Side-chain swaps in a minibinder against a Sphingobacterium DUF4442 protein

The site on this DUF4442 domain-containing protein from Sphingobacterium posed a problem of greasy shapes. Aromatic rings, leucines and prolines lay across helices and strands, with a few charged groups nearby. A helical binder of 68 residues had to cover this uneven surface while keeping its own fold intact.

Target sequence (possibly one domain of the protein): MRYSPRALTWLLRFYPPFLFQGIWVKKISPGFKGAEVKIYKTPFNINTNKTLFGGTIFAAADPIFPILIDQYLQKAGFKKTVAWLKSSRIDFKKPGKTSLGYAVQLSDELLAECTQNIRTKGKIVKNLSLEIKDKNDELCAVVHCETYIRDLNFTFPDRNRKVEQ

Starting binder: DDADRARRLFEFYSKDFPEFLSQAEKNGLSAREILEAFVRKLFDNGLISSDQFRFLEEFVDIVFDDDD

Here is the predicted structure of the unmutated complex.
Amino acid sequence: MRYSPRALTWLLRFYPPFLFQGIWVKKISPGFKGAEVKIYKTPFNINTNKTLFGGTIFAAADPIFPILIDQYLQKAGFKKTVAWLKSSRIDFKKPGKTSLGYAVQLSDELLAECTQNIRTKGKIVKNLSLEIKDKNDELCAVVHCETYIRDLNFTFPDRNRKVEQ
Amino acid sequence: DDADRARRLFEFYSKDFPEFLSQAEKNGLSAREILEAFVRKLFDNGLISSDQFRFLEEFVDIVFDDDD
Repeated sequence: MRYSPRALTWLLRFYPPFLFQGIWVKKISPGFKGAEVKIYKTPFNINTNKTLFGGTIFAAADPIFPILIDQYLQKAGFKKTVAWLKSSRIDFKKPGKTSLGYAVQLSDELLAECTQNIRTKGKIVKNLSLEIKDKNDELCAVVHCETYIRDLNFTFPDRNRKVEQ
Repeated sequence: DDADRARRLFEFYSKDFPEFLSQAEKNGLSAREILEAFVRKLFDNGLISSDQFRFLEEFVDIVFDDDD
């Protein structure tokens, strides 16, 4: 489903896993080329040391690359796509003692490569990362995201034979 | 029943959300007022409990009153 950047921002703000975990999308950049996300401390997302729960930190990062690239491709004309995080790793560097946040930008080179791969191969697998920092701009976590997108309308030109399935 | 509540939330996002956002912006609501109206709408439609409603009211204050 395609959204404007403004509509996507509010969709994610209202998304129950974000809303109830204290995750707030500050903005989605024009053309889906970036995002800014904050993670606020609440009574329900901190541990006994009053630092942010690692699962919440991961949850804030989980959807951002798949959804940005998917929306970019749908705006570019790929009308039936699916996108998700195929695998991920999070490196916790420092306890989240304040609110946390991240900002991501998708370069024109990355987006052009994604567009070409989906057009020619019907799928994309990209390893992308983001840095989550506290309000003092100190690095608290790095999230490595193996992002997968597939065009459901893609057909292989030389594959018209029946397959057993 | 949580599966029915989840289904009704999904239906709201797919059917009612664009109109809700459009109307809120036509009425000149700030981002805070939009979030408050959304939380109220969830509660009034039985999509969240009173405890969840109270939590979300506090979350509105967290988002718009402080960076901690």

Every structure and outcome here came from a model's prediction, and none from an experiment. Each variant was built on the template, the best design up to that point, and compared with it.

1. The swap F64→L removed a ring from the binder's third helix that had rested against target W24. Against the template, the variant lost on predicted affinity. It could not be placed reliably on the target, so its contacts were unknown. Leucine may have been too small to cover the indole.

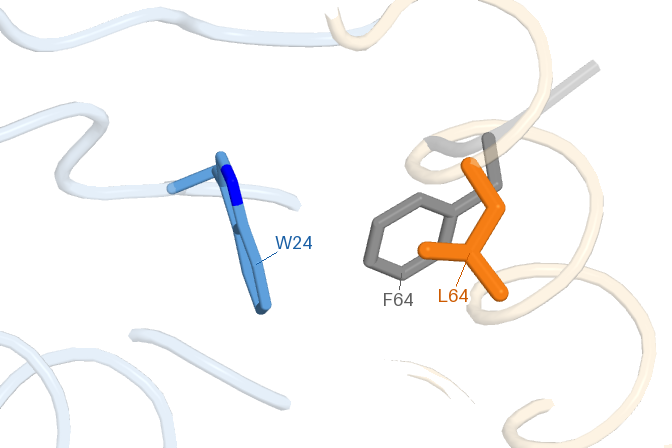
F64→L beside target W24, with the old side chain in gray, the new one in orange and the target in blue. Each close-up shows one of several predicted models, with close polar atoms joined by dashes; the text counts only contacts that most of the models share.

2. F10→M changed a first-helix residue that had no consistent contact with the target. The takeaway was that predicted binding held roughly steady. Methionine found no partner either, although binder D68 gained a salt bridge to target K135. With little at stake there in this template, either hydrophobic side chain apparently served. F10 was kept.

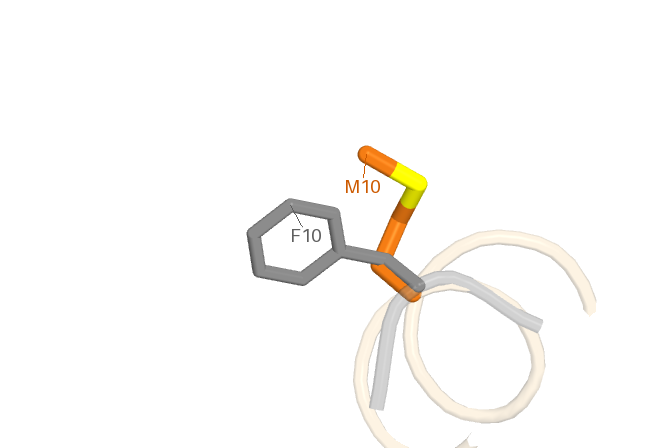
F10→M, with no target residue near enough to draw.

3. L56→W enlarged a third-helix residue that lay against target L19 and F20. The variant's predicted affinity probably sank below the template's. No dependable bound structure emerged, but an indole could plausibly have crowded a space that suited leucine.

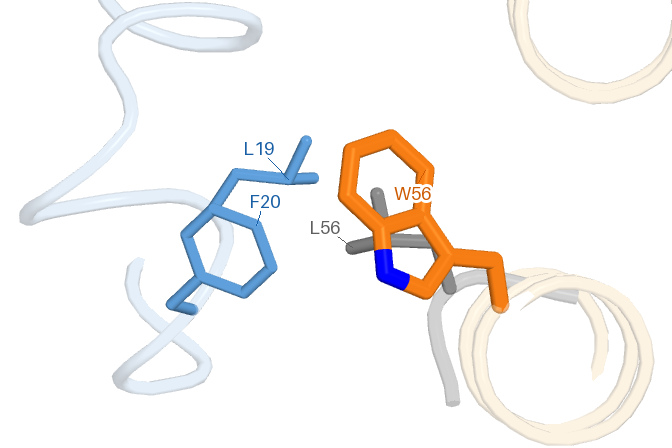
L56→W beside target L19 and F20.

4. I34→F put a ring in the second helix, where isoleucine had touched target W10. Predicted affinity went down. The binding geometry was uncertain, leaving only the inference that a long, flat ring fitted less well than a compact branched side chain.

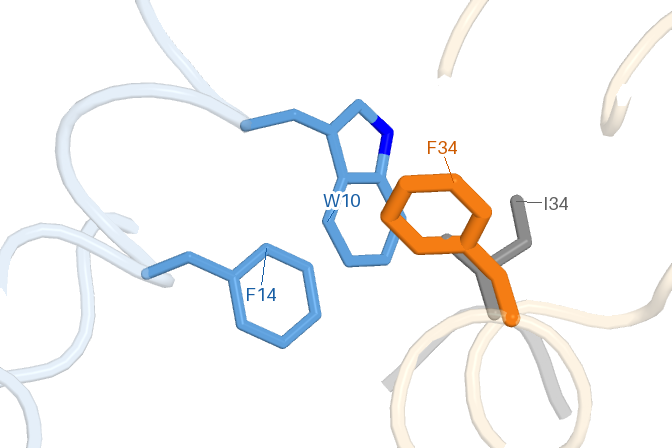
I34→F near target W10 and F14.

5. F59→Y and I62→M came together in the third helix. Binder F59 had touched target L19, G22, W24 and Y40, and binder I62 had touched target Y40. It seemed from the prediction that the pair left affinity much higher, and this variant became the template. Y59 kept L19 and G22, gave up W24 and Y40, and hydrogen-bonded to the backbone of target I23. M62 reached target T42 as well as Y40. In the first helix, binder L9 and F10 now met target P16, and binder Y13 moved its hydrogen bond from the backbone of target F14 to that of L11. A hydroxyl satisfying a strand's backbone and a flexible methionine could both have helped, but their effects were not separated.

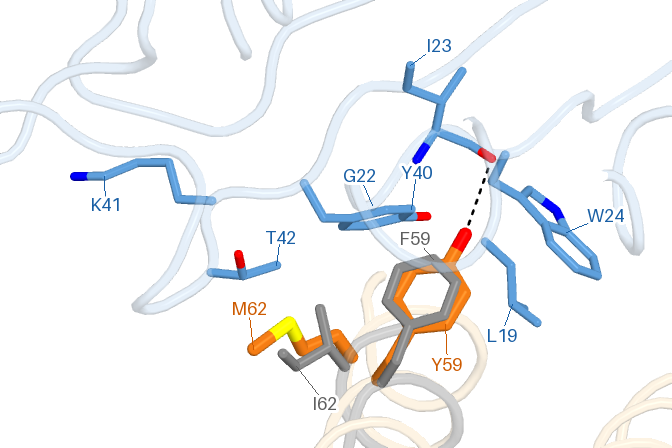
F59→Y and I62→M among target L19, G22, I23, W24, Y40, K41 and T42.

6. I48→Y altered a binder loop residue that had only grazed target F20. Compared with the template, it produced much looser predicted binding. Tyrosine made fuller contact with that ring, but binder L9 and F10 left target P16, and the hydrogen bond from binder Y13 returned to target F14. The added bulk may have shifted the binder, buying a local contact at the first helix's expense.

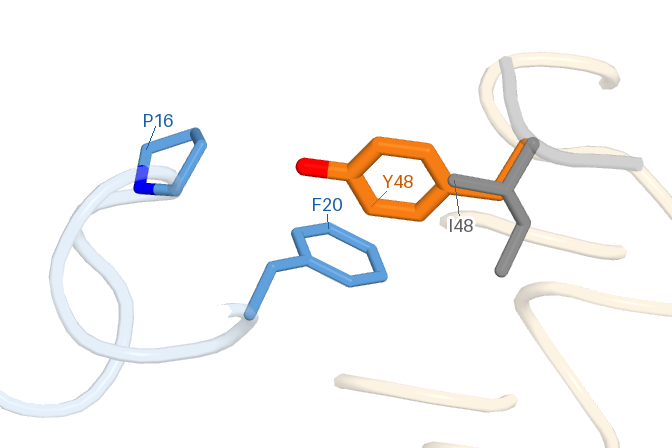
I48→Y near target P16 and F20.

7. L9→A trimmed a first-helix side chain that now leaned on target P16. Against the template, the variant lost on computed affinity. Alanine made no lasting contact, which suggested that covering the proline's nonpolar ring took a longer side chain.

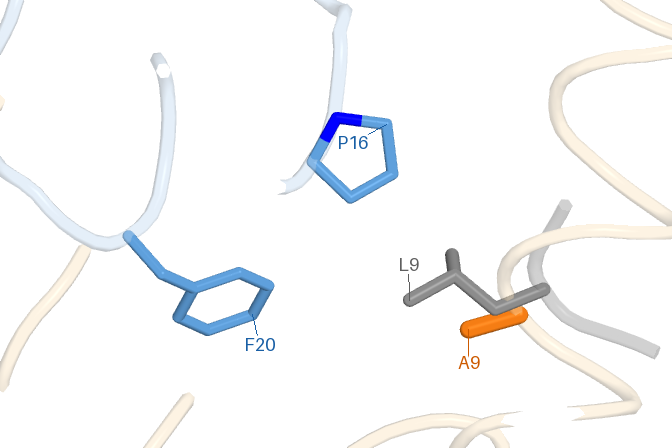
L9→A near target P16 and F20.

8. Y13→W changed a first-helix residue that touched target L11, F14, Y15 and P16 and hydrogen-bonded to the L11 backbone. Here the takeaway was that predicted binding improved, and W13 joined the template. Tryptophan kept the same partners and the same bond, so the contacts alone did not explain the gain. Its broader ring may have filled the space better while still offering a hydrogen-bond donor.

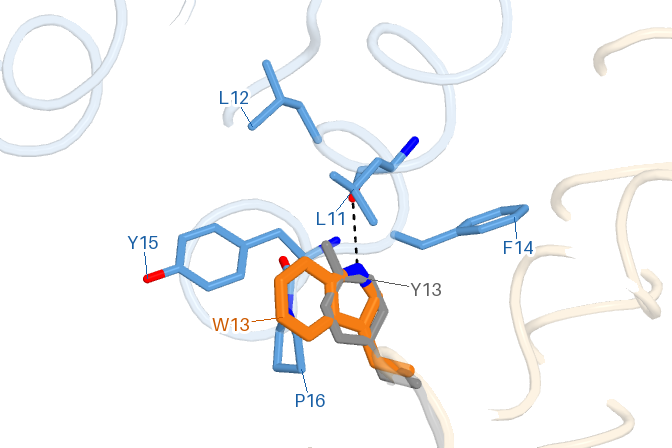
Y13→W among target L11, L12, F14, Y15 and P16.

9. L9→A was paired with F38→S in the second helix. The old residues had touched target P16 and F14, respectively. Modelled affinity probably fell far below the template's. A9 again lacked a partner, while S38 still touched target F14. Binder F10 lost target P16 and P17, and binder W13 lost its hydrogen bond. Since L9→A alone had cost less on the previous template, losing the ring at position 38 likely added to the damage.

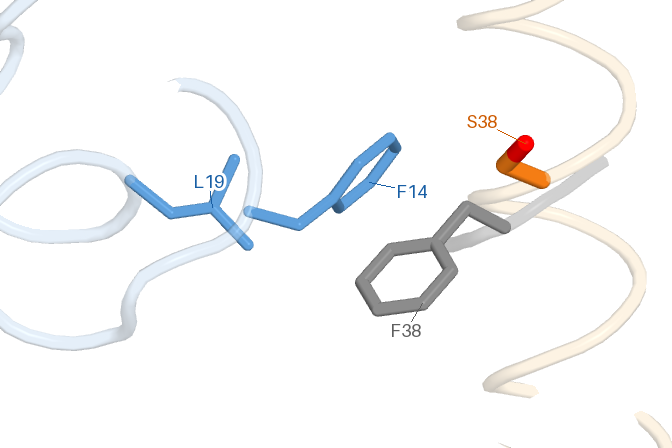
F38→S near target F14 and L19.

10. F10→I was combined with I34→Y. By now binder F10 lay against target Y15, P16 and P17, and binder I34 against target W10 and F14. Predicted affinity went down sharply, and the model could not settle on a bound arrangement. Either swap could have been responsible, though the result echoed the earlier trouble with a ring at position 34.

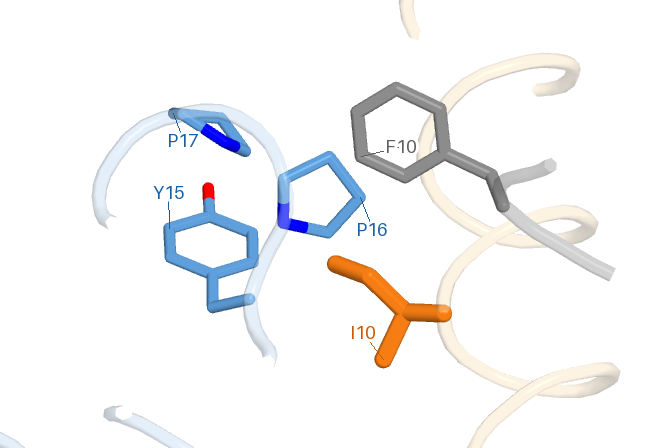
F10→I near target Y15, P16 and P17, with the variant overlaid on the template's pose.

11. L42→V shortened a second-helix residue that just brushed target L19, while V63→M lengthened a third-helix residue touching target W24 and Y40. The two swaps appeared to leave predicted affinity much lower. Without a trustworthy structure, the cause stayed open. Valine might have weakened the binder's own helix, or methionine might have crowded the target's rings.

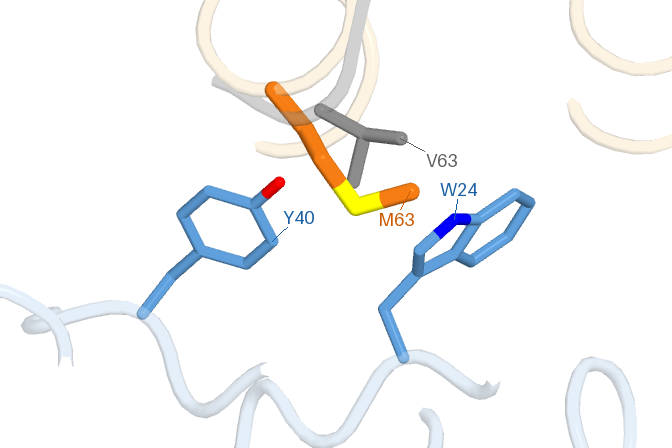
V63→M near target W24 and Y40, with the variant overlaid on the template's pose.

12. D68→Q neutralized the binder's last side chain, which had formed a salt bridge with target K38. Compared with the template, it produced about equivalent predicted binding and was not adopted. Glutamine had no regular partner, and binder D66 lost its hydrogen bond to target Y40. Such polar contacts on a presumably mobile tail may have been worth little in competition with water.

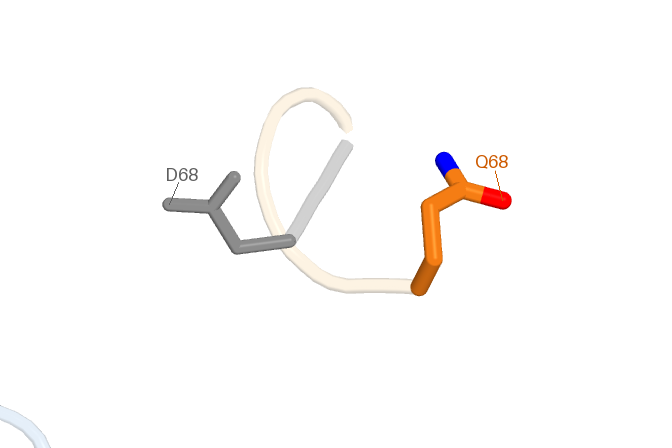
D68→Q, with the old binder overlaid on the new pose and no target residue near enough to draw.

13. W13→I removed the indole that touched target L11, F14, Y15 and P16 and bonded to the L11 backbone. Against the template, the variant lost heavily on predicted affinity. Isoleucine retained only P16, and binder F17, F20 and I34 also lost contacts with target L11 or F14. Hydrophobicity alone was apparently not enough, since isoleucine lacked both the broad ring and the donor shared by tyrosine and tryptophan.

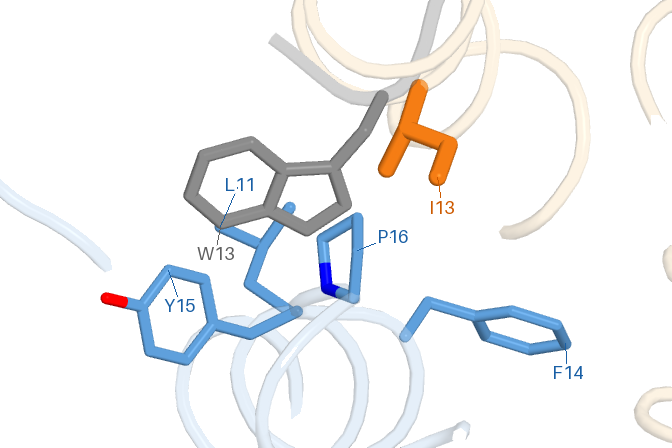
W13→I among target L11, F14, Y15 and P16.

14. D68→N put a neutral amide of similar size in place of the aspartate paired with target K38. The takeaway was that computed binding barely changed, and D68 stayed. Asparagine touched target K135 instead, and binder D66 again lost its bond to target Y40. Taken with the glutamine variant, this suggested that the terminal charge was dispensable.

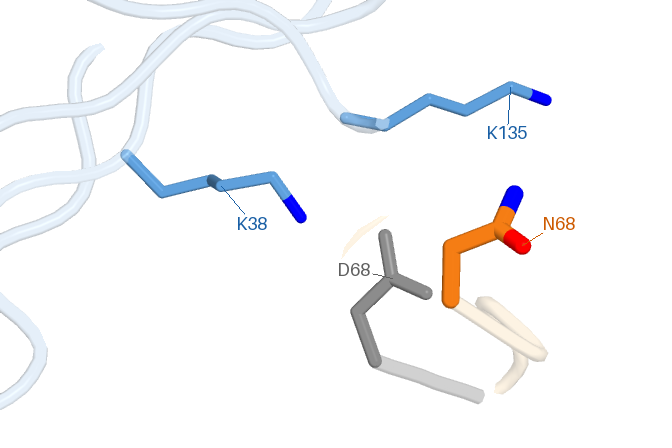
D68→N near target K38 and K135.

15. F38→Y added a hydroxyl to the second-helix ring that met target F14. Predicted affinity probably rose above the template's, and Y38 was carried forward. Tyrosine kept that contact and gained no hydrogen bond to the target, while binder I34 slipped away from target F14. The contacts offered no clear reason for the improvement.

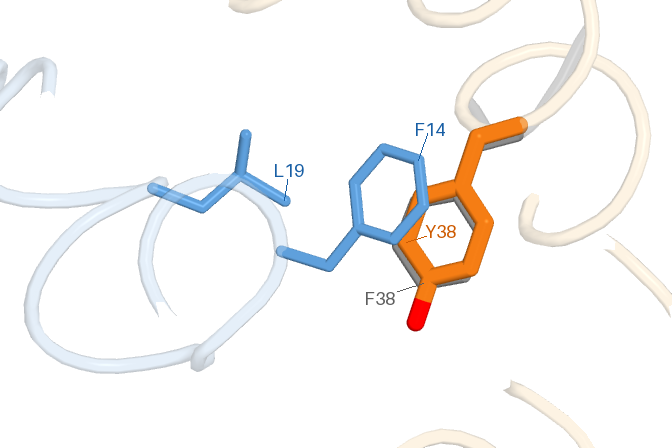
F38→Y near target F14 and L19.

16. F17→L shrank a first-helix residue that spanned target A7, W10, L11 and F14. Predicted affinity went down. Leucine held on to L11 and F14 but not A7 or W10. Binder I34 regained target F14 and binder Y59 touched target W24, but neither covered the vacated part of the target's helix, which may explain the loss.

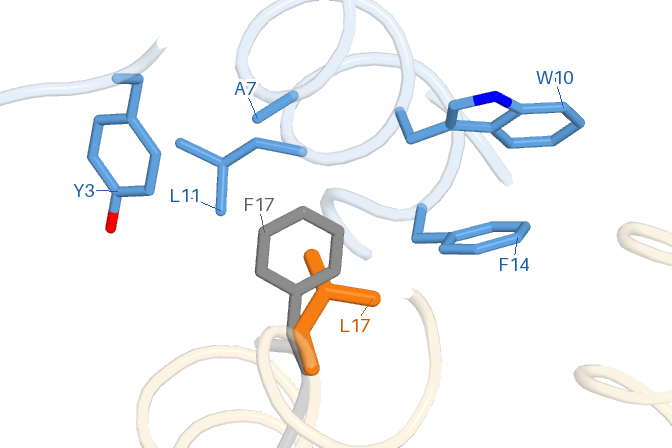
F17→L near target Y3, A7, W10, L11 and F14.

17. A6→Y placed a large ring early in the first helix, where alanine had no stable target contact. It seemed to leave predicted affinity about where it was, and A6 remained. Tyrosine did not engage the target either, so the extra surface presumably went unused.

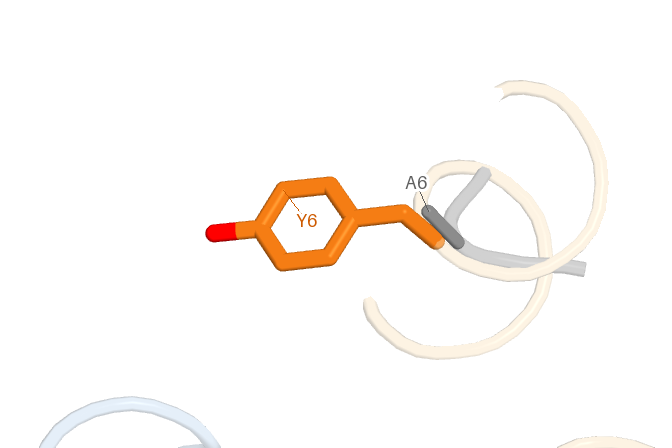
A6→Y, with no target residue near enough to draw.

18. F17→A and P18→L changed neighbors in the first helix. Binder F17 had covered target A7, W10, L11 and F14, whereas binder P18 had no persistent partner. Compared with the template, the pair produced tighter predicted binding, and both swaps were kept. A17 only skimmed target F14, but L18 reached target Y3, A7 and L11, and binder I34 returned to target F14. Unlike in the F17→L variant, a neighbor took over part of the vacated surface. Removing proline may also have steadied the helix, although neither swap was tried alone.

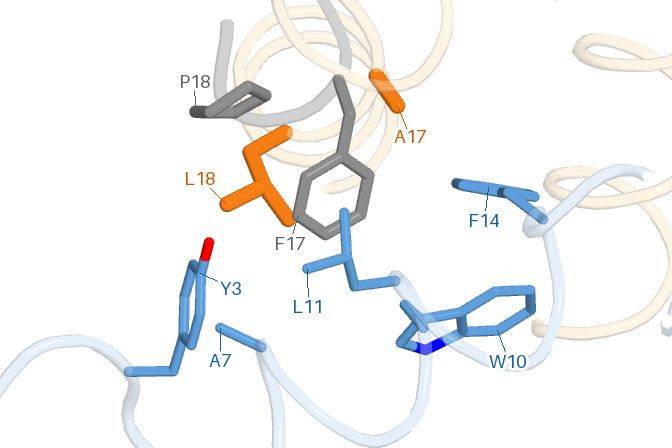
F17→A and P18→L near target Y3, A7, W10, L11 and F14.

19. L35→F in the second helix was joined by V63→E in the third. Binder L35 had touched target F14 and W24, and binder V63 had touched target W24 and Y40. Against the template, the variant lost by a wide margin on predicted affinity. F35 met target W10, L19 and W24 but left F14, as did binder I34. E63 hydrogen-bonded to target W24 and Y40, while binder Y59 shifted off target L19 toward those rings. Partly burying a charge may have cost more than the bonds repaid, or the new ring may have disturbed the fit around target F14.

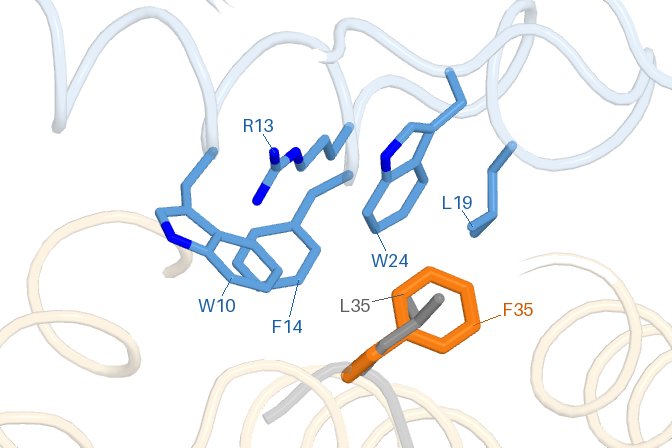
L35→F among target W10, R13, F14, L19 and W24.

The best design overall was variant 18, carrying Y13→W, F17→A, P18→L, F38→Y, F59→Y and I62→M. Its interface was modelled with confidence, and its predicted affinity was far above that of the starting binder.

Final binder: DDADRARRLFEFWSKDALEFLSQAEKNGLSAREILEAYVRKLFDNGLISSDQFRFLEEYVDMVFDDDD

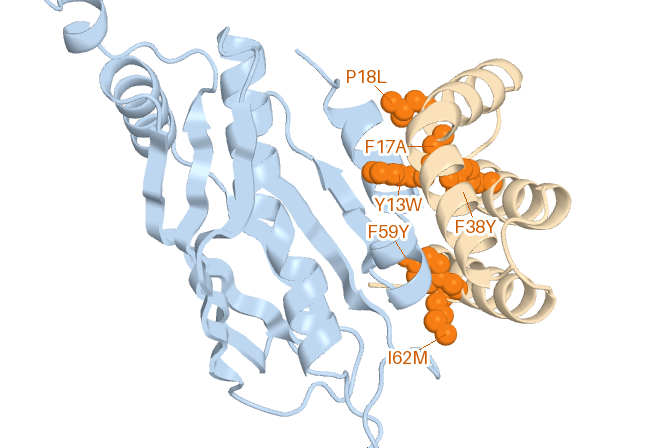
The final complex, with the target in pale blue, the binder in pale orange and the side chains that differ from the start as orange spheres.

For this target, the predictions favored closely fitted hydrophobic side chains with well-placed hydrogen bonds to its backbone. In the binder's first helix, they favored a large aromatic donor at position 13, tryptophan above tyrosine, bonded to target L11. Binder L9 and F10 covered target P16, and L18, paired with a small A17, covered target Y3, A7 and L11. In the second helix, aliphatic I34 and L35 and aromatic Y38 gathered around target F14. In the third, the preferred set was L56 against target L19 and F20, Y59 bonded to target I23, M62 against target Y40 and T42, and compact V63 and aromatic F64 against target W24.

The predictions argued against bulky rings at binder positions 34, 48 and 56, and against shrinking positions 9, 13 or 64. Position 17 appeared to tolerate shrinking when a neighbor took over its surface. Serine at 38, phenylalanine at 35, and methionine or glutamate at 63 deserved caution, though each was seen only alongside another swap. Changes at positions 6 and 68 made little predicted difference.